# Substitutions in a minibinder against a Psychrobacter MerR family transcriptional regulator

The target was a MerR family transcriptional regulator from Psychrobacter.

Target sequence: MAFDESFLLIGALAKKANTTKDTVRHYDQLGLLKSRKRQAGSRLYTEFHPECVERIELIKSAQTVGFTLNEMKDSFNDFYAGKISLDEQLSFNQKKLDQVQKQQANTSIMIELLSERIKELKSMQANSE

Starting binder sequence: SLERLRKLEPIVRRKAESGDPDARTLMQFIEDYGIERLARLADAVLAGEVGFTEEELDILYILEGYSDQYDEDELAAAAAQ

Folding the sequences together gives this model.
């Protein structure tokens, strides 16, 4: 009988993807990785399809621009399989851009408020000589 | 690594003596092929090699299961005994 595709042990996957075993387990628990069970001795172990290296790289890339794992868990597998239309991809990315732009505006407001507070405190220091 | 495996071996041996069948399987592999062969096999997995036999894969998964149970402090304590 010919062997199936060469699936990876969790340690090998973590090393190839430059991440930790805990991160791999977390992604797998969320359904973001392609894995299967293998009997070894008296226990079942999880082994990972080689494509999981690319999956992890894509997950990390999405997180860099602010997508959360919770936002990804329902659609990532369809995205990886090429089942998400360009229109849907544009929609996801436009929504994230809008969200990040709103966060930028909020941060700009916080900067102004802190700048004014610091200016006020410095004035109080000068008047209390 | 071979150093980590040498620290892990006495722990696995005690579990095999206590009747743990997976520990017995791992100890039998060490007795048949040597701990250095096991270390090279584990290193080959981390290097991304493929084409392991079913026996080799079973041993590698069992080994990873035991290795995950013990941190460096626990292995150092076992080595001091």
């Amino acid at each position: 009988m010919a062997f199936d595709e060469s699936f990876l042990l969790i340690g090998a996957l973590a090393k190839k993807a430059n991440t930790t075993k805990d991160t791999v387990r977390h992604y797998d628990q969320l359904g973001l990785l392609k894995s299967r069970k293998r009997q070894a001795g008296s226990r079942l172990y999880t082994e990972f399809h080689p494509e999981c290296v690319e999956r992890i790289e894509l997950i990390k890339s999405a997180q860099t621009v602010g997508f959360t794992l919770n936002e990804m868990k329902d659609s990532f597998n369809d995205f990886y399989a090429g089942k998400i239309s360009l229109d849907e991809q544009l929609s996801f990315n436009q929504k994230k851009l809008d969200q990040v732009q709103k966060q930028q505006a909020n941060t700009s407001i916080m900067i102004e408020l802190l700048s004014e507070r610091i200016k006020e405190l410095k004035s109080m220091q000068a008047n209390s000589e | 690594s071979l150093e980590r495996l040498r620290k892990l071996e006495p722990i696995v041996r005690r579990k095999a003596e206590s009747g743990d069948p997976d520990a017995r399987t791992l100890m039998q592999f060490i007795e048949d092929y040597g701990i250095e062969r096991l270390a090279r096999l584990a290193d080959a997995v981390l290097a991304g090699e493929v084409g392991f036999t079913e026996e080799e894969l079973d041993i590698l998964y069992i080994l990873e299961g035991y290795s995950d149970q013990y941190d460096e402090d626990e292995l150092a304590a076992a080595a001091a005994q």

All structures, and all judgments of how a substitution affected binding, were computed rather than measured.

Design 1. L46F+E64D changed the binder's L46, which lay against target G11, and E64, which touched target L9, hydrogen-bonded to the G11 backbone and formed a salt bridge with K21. Computed binding went down from the starting design, and no reliable binding mode emerged. Aspartate may have been too short to reach glutamate's partners, or phenylalanine too bulky beside G11.

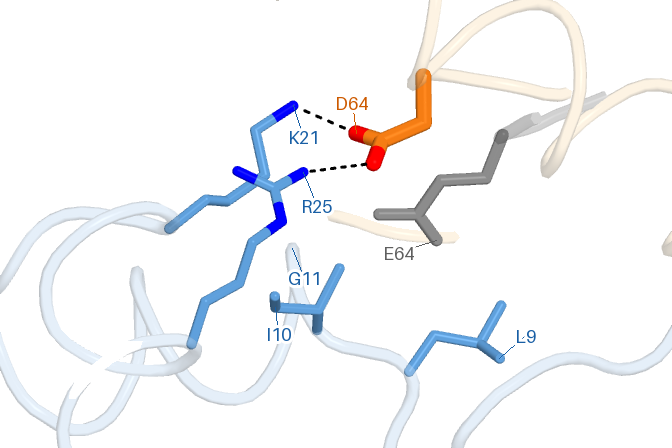
E64D near target L9, G11 and K21, with the old side chain in gray, the new in orange and target residues in blue. Each close-up shows one of several predicted models, with close polar atoms joined by dashes; the text follows the consensus of the predictions, so the two can differ.

Design 2. Y61R replaced a helix 4 tyrosine that contacted target L9, R38 and Y45 and hydrogen-bonded to E47. The predicted effect was negative, and the binder's placement became uncertain. Although arginine could pair with E47, it probably suffered from the nearby charge of R38 and the lack of a ring for packing.

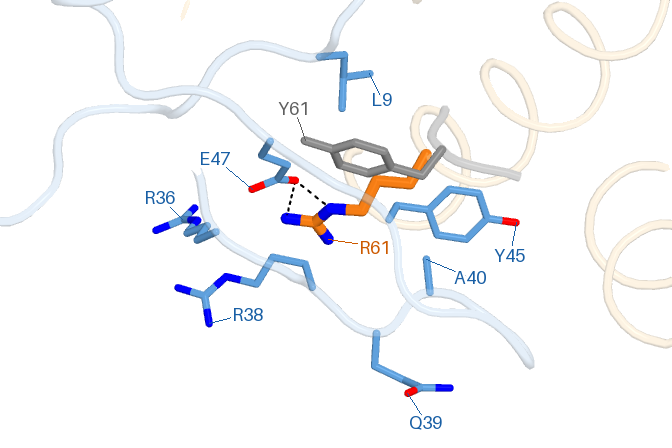
Y61R among target L9, R38, Y45 and E47.

Design 3. D22Q+E54D+D58F altered the binder's D22, which lay against target G41 and hydrogen-bonded to S42, along with E54 and D58, both salt-bridged to target R38. The design underperformed in silico and had no well-defined complex. Disturbing the acidic groups around R38 was a plausible cause, though inseparable from the change at D22.

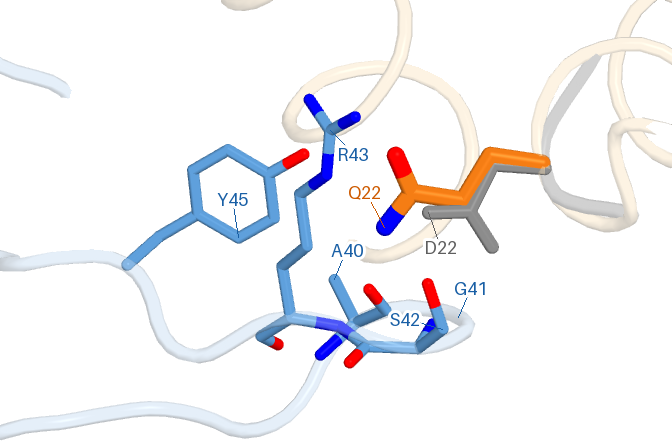
D22Q overlaid on the earlier pose, near target G41, S42 and R43.

Design 4. V50P+Y61N replaced a loop valine touching target S6 and the tyrosine lying among target L9, R38, Y45 and E47. Predicted binding was weaker, with no dependable pose. Asparagine may have been too small to replace the ring, although the proline's contribution was not isolated.

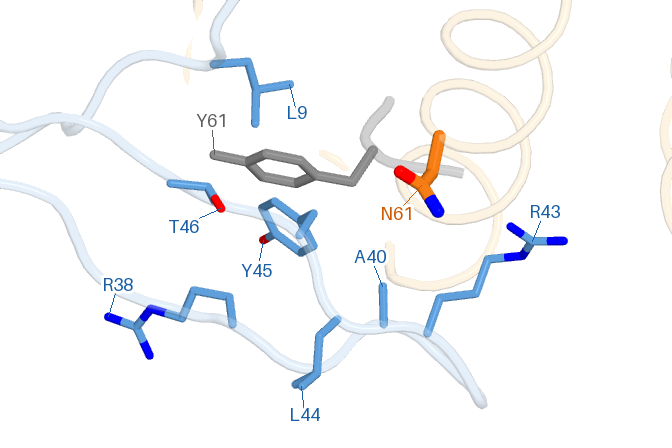
Y61N near target L9, R38 and Y45.

Design 5. E64L put a hydrophobic side chain in place of the glutamate that engaged target L9, the G11 backbone and K21. Computed binding went down, and the binder could not be placed reliably. Leucine can form neither the hydrogen bond nor the salt bridge, suggesting that this site needed polar contacts.

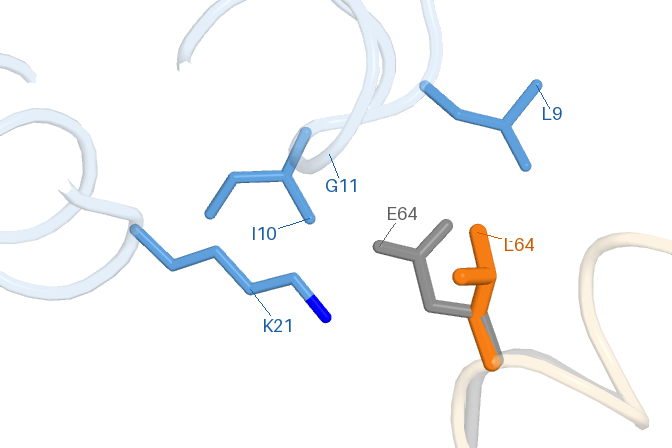
E64L overlaid on the earlier pose, beside target L9, G11 and K21.

Design 6. E54N+L57F changed neighbors of target R38: binder E54 held it through a salt bridge and a backbone hydrogen bond, while L57 rested against it. The result was expected to be a weaker binder, and its contacts were unresolved. Lost charge or crowding by phenylalanine could have been responsible.

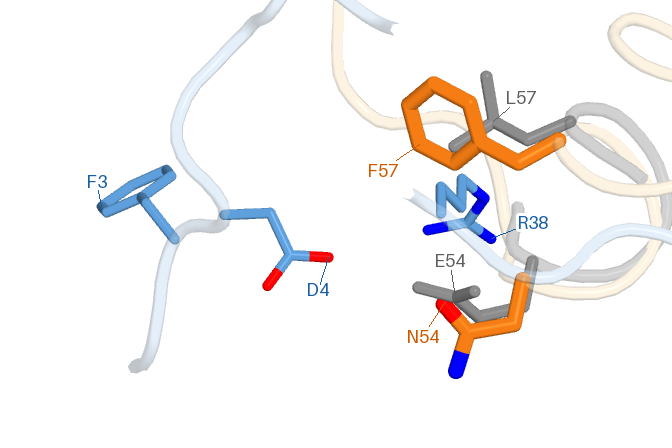
E54N+L57F near target F3, D4 and R38.

Design 7. L60Y enlarged a helix 4 residue that only grazed target L9. The predicted effect was negative, so the starting design remained the current lead. The variant had no trustworthy pose, and leucine's marginal contact did not explain the loss.

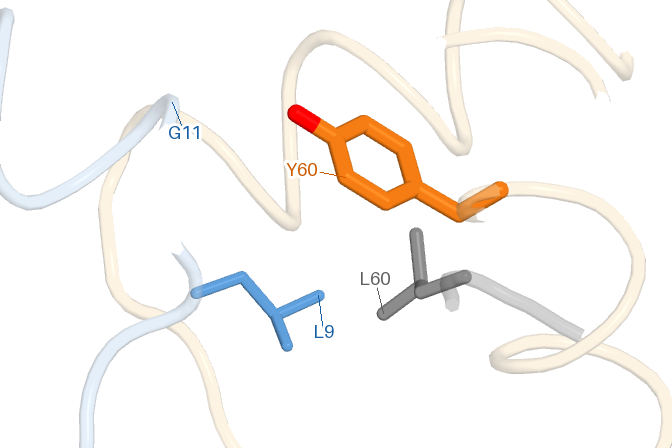
L60Y near target L9 and G11.

Design 8. S1G+Y61H+Y66I changed the binder's S1 and Y66, neither in steady contact with the target, and Y61, which touched target L9, R38, Y45 and E47. It outperformed the starting design in silico and became the current lead. H61 no longer touched R38 but kept the other packing and the E47 hydrogen bond, while binder D20 and D22 gained salt bridges to target R43. A smaller polar ring may have fitted better, but the substitutions were not tested separately.

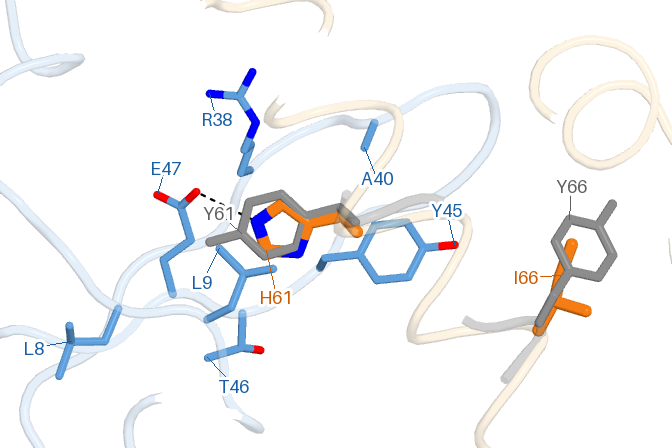
Y61H+Y66I with target L9, R38, Y45 and E47.

Design 9. P21T+E64W+D68Y replaced the binder's P21, which brushed target S42; E64, which engaged target I10, G11 and K21; and D68, salt-bridged to target K21 and R25. Predicted binding was far weaker than for the current lead, and no convincing complex formed. Bulky neutral rings probably suited this basic patch poorly.

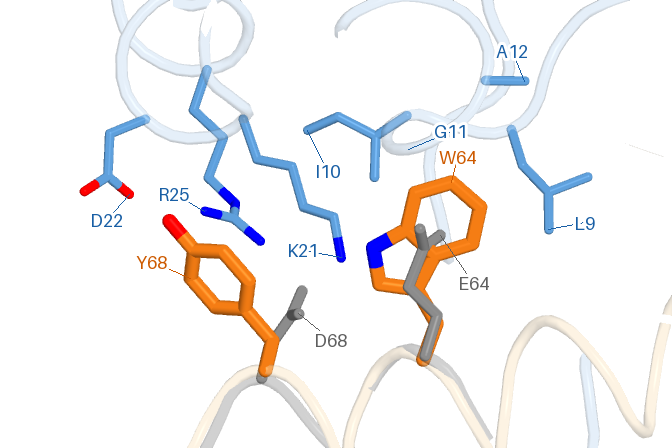
E64W+D68Y overlaid on the earlier pose, near target G11, K21 and R25.

Design 10. T53M+E54Q+I62N altered the binder's T53, which had no regular partner, E54, paired with target R38, and I62, which touched target A40. Computed binding went down sharply, leaving the pose uncertain. Neutralizing E54 may have loosened the hold on R38, and asparagine may have been a poor match for the A40 methyl group.

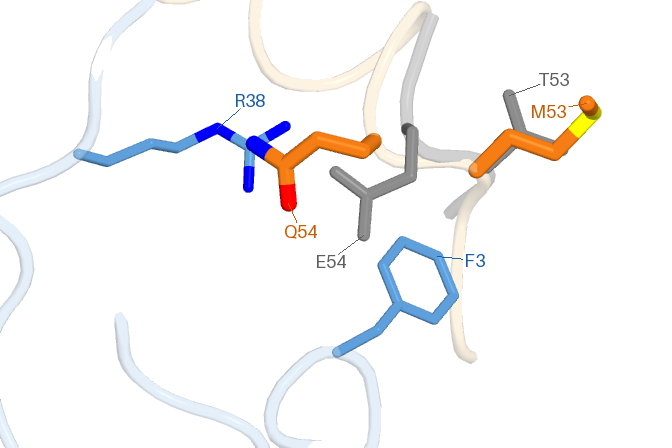
T53M+E54Q overlaid on the earlier pose, near target F3 and R38.

Design 11. Y33H+V50P+E55K changed the loop valine touching target S6, together with binder Y33 and E55, which lacked lasting target contacts. The predicted effect was positive, and all three substitutions were carried forward. None of the new residues touched the target steadily, and the salt bridges from binder D20 and D22 to target R43 disappeared. The contacts did not explain the gain, although proline may have stiffened the loop.

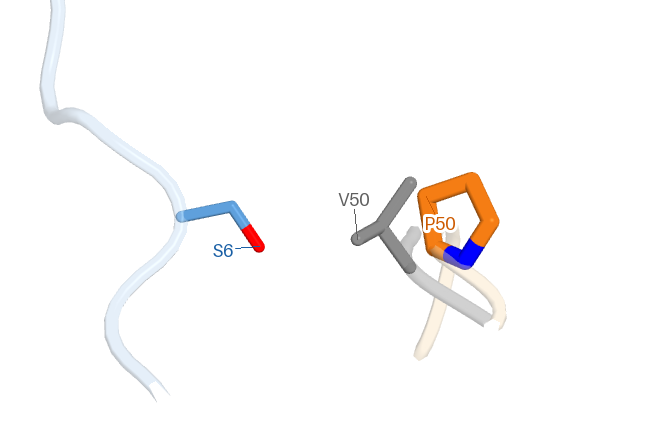
V50P near target S6.

Design 12. D58Q+H61N+I62E replaced the binder's D58, salt-bridged to target R38; H61, which engaged target L9, Y45 and E47; and I62, which like D58 touched target A40. The design underperformed the current lead by a wide margin in silico and lacked a reliable pose. Losing the charge at 58, losing the ring at 61 or placing an acid against A40 could each have contributed.

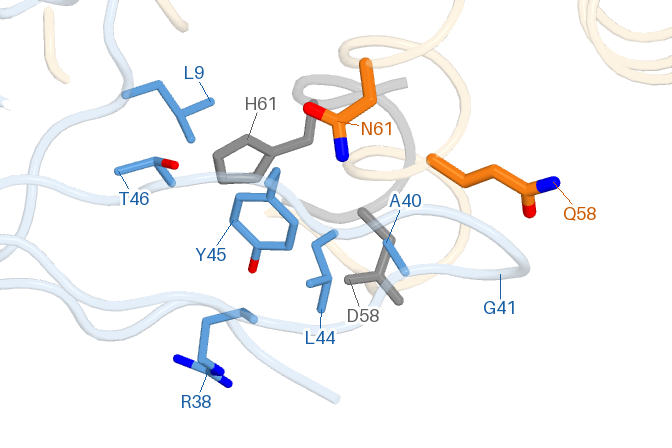
D58Q+H61N near target L9, R38, A40 and Y45.

Design 13. G48Q+D58Q+H61Q put glutamine in place of a loop glycine skimming target K16, the aspartate paired with target R38 and the histidine bonded to target E47. Predicted binding was much weaker, and the interface was undefined. Glutamine can hydrogen-bond, but presumably could not stand in for a negative charge or a flat ring.

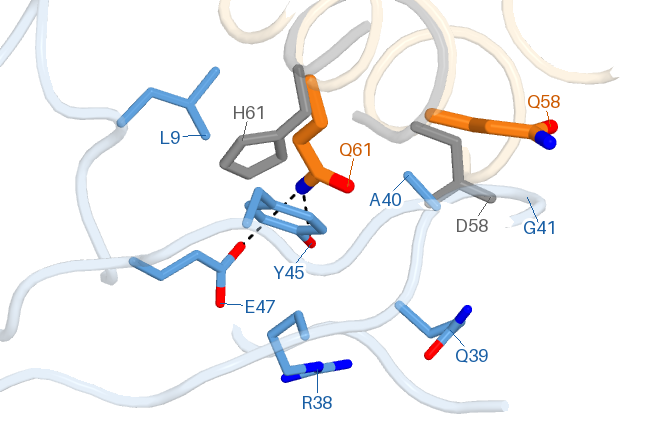
D58Q+H61Q near target L9, R38, Y45 and E47.

Design 14. R37Y+H61Q changed binder R37, which made no steady target contact, and the histidine set against target L9, Y45 and E47. The predicted effect was strongly negative, with no clear binding mode. Because binder D58 was intact this time, suspicion fell on the loss of histidine, although R37Y might have disturbed the binder's own fold.

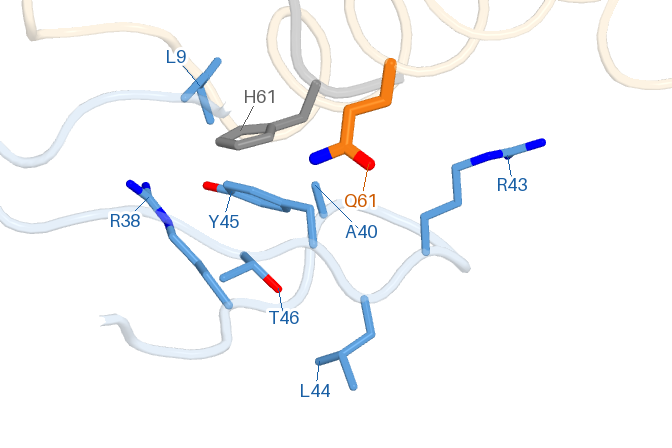
H61Q near target L9, R38 and Y45.

Design 15. G65H added a side chain to a helix 4 position that only just reached target Y45. Computed binding went up, making this the current lead. H65 lay against target R43 and Y45 and hydrogen-bonded to R43, while binder I62 lost its contact with target A40. The ring probably filled unused space, and replacing glycine may also have steadied the helix.

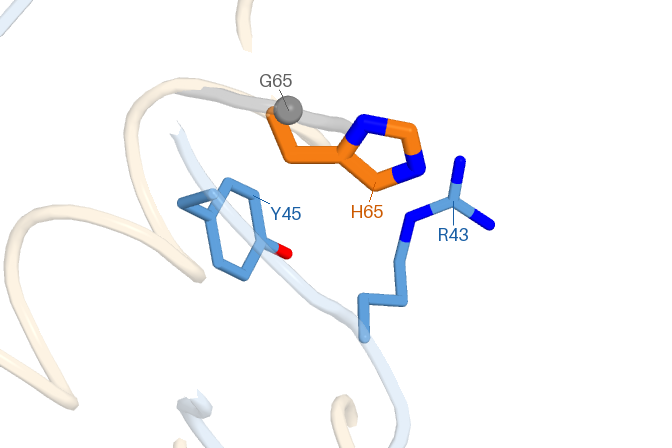
G65H beside target R43 and Y45.

Design 16. S18A+V45S changed a helix 1 serine without a steady target partner and a helix 3 valine resting on target L9. The design was expected to be a stronger binder and became the current lead. A18 made no lasting contact, and S45 only brushed target L9 and A12, so the contacts offered little explanation. Alanine's preference for helices or reduced bulk at position 45 might have helped.

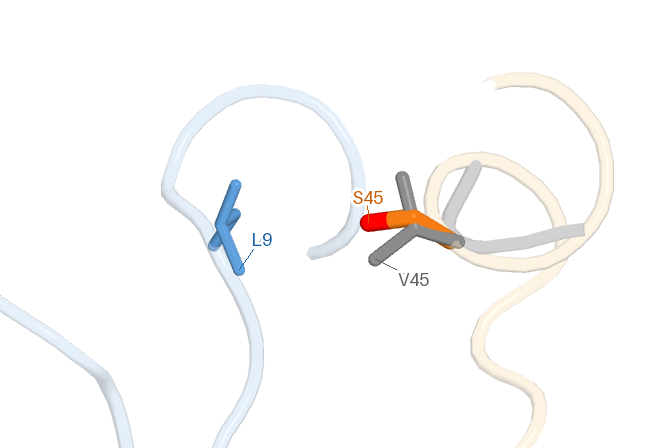
V45S beside target L9.

Design 17. S45I+H61Y enlarged the serine near target L9 and A12 and restored tyrosine in place of the histidine contacting target L9, Y45 and E47. Computed binding went down steeply. I45 packed against L9, and Y61 kept the histidine's contacts, including the E47 hydrogen bond, while also reaching target R38 and A40. The added bulk at either position may have strained the fit despite the broader contact.

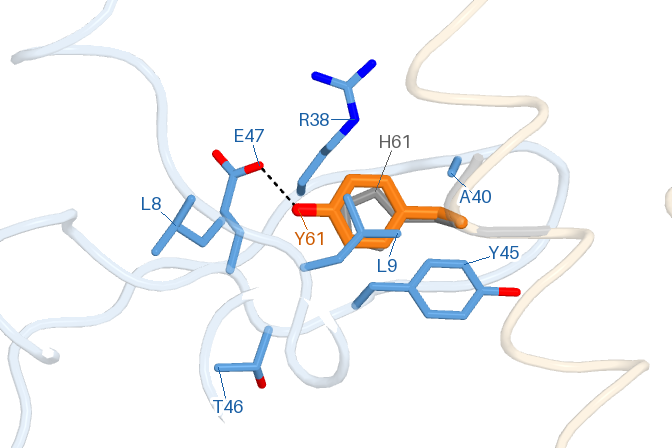
H61Y among target L9, R38, A40, Y45 and E47.

Design 18. H61M changed only the histidine that lay against target L9 and Y45 and hydrogen-bonded to E47. Predicted binding was far weaker than for the current lead. Methionine touched those residues, as well as target R38 and A40, but lost the hydrogen bond. Since tyrosine had kept that bond in a design that also fared poorly, the site appeared to prefer a ring that was both compact and polar.

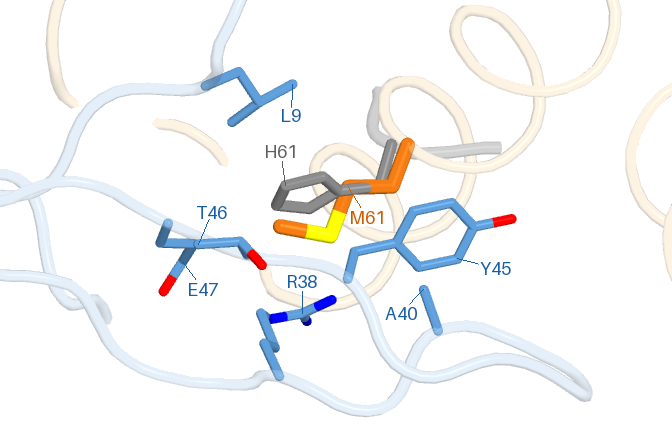
H61M among target L9, R38, A40, Y45 and E47.

Design 16 was the best overall, carrying S1G+S18A+Y33H+V45S+V50P+E55K+Y61H+G65H+Y66I. Its predicted binding was far stronger than that of the starting design, and its interface was modelled with confidence.

Final binder sequence: GLERLRKLEPIVRRKAEAGDPDARTLMQFIEDHGIERLARLADASLAGEPGFTEKELDILHILEHISDQYDEDELAAAAAQ

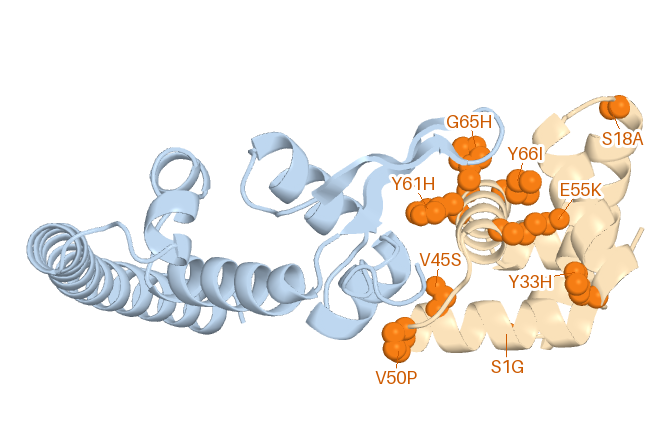
The final complex, with the target in pale blue, the binder in pale orange and side chains that differ from the start as orange spheres.

The predictions favored a binder whose helix 4 met the target's basic residues with acidic side chains. Binder E54 and D58 paired with target R38, with L57 packed alongside. Binder E64 engaged target K21 and the G11 backbone, and D68 paired with target K21 and R25. Between these acidic groups, histidine was preferred at binder position 61, against target L9, Y45 and E47, and at position 65, against target R43 and Y45. Outside helix 4, binder D22 hydrogen-bonded to target S42, and binder L46 covered target G11.

The predictions disfavored designs that shortened or neutralized these acids, although only E64 was tested alone. They also disfavored tyrosine at position 60, polar replacements of I62 (tested only in combination) and every design that replaced H61. Extra bulk was favored at position 65, where glycine had apparently left room, whereas designs with larger side chains at 45, 46 or 57 had weaker predicted binding.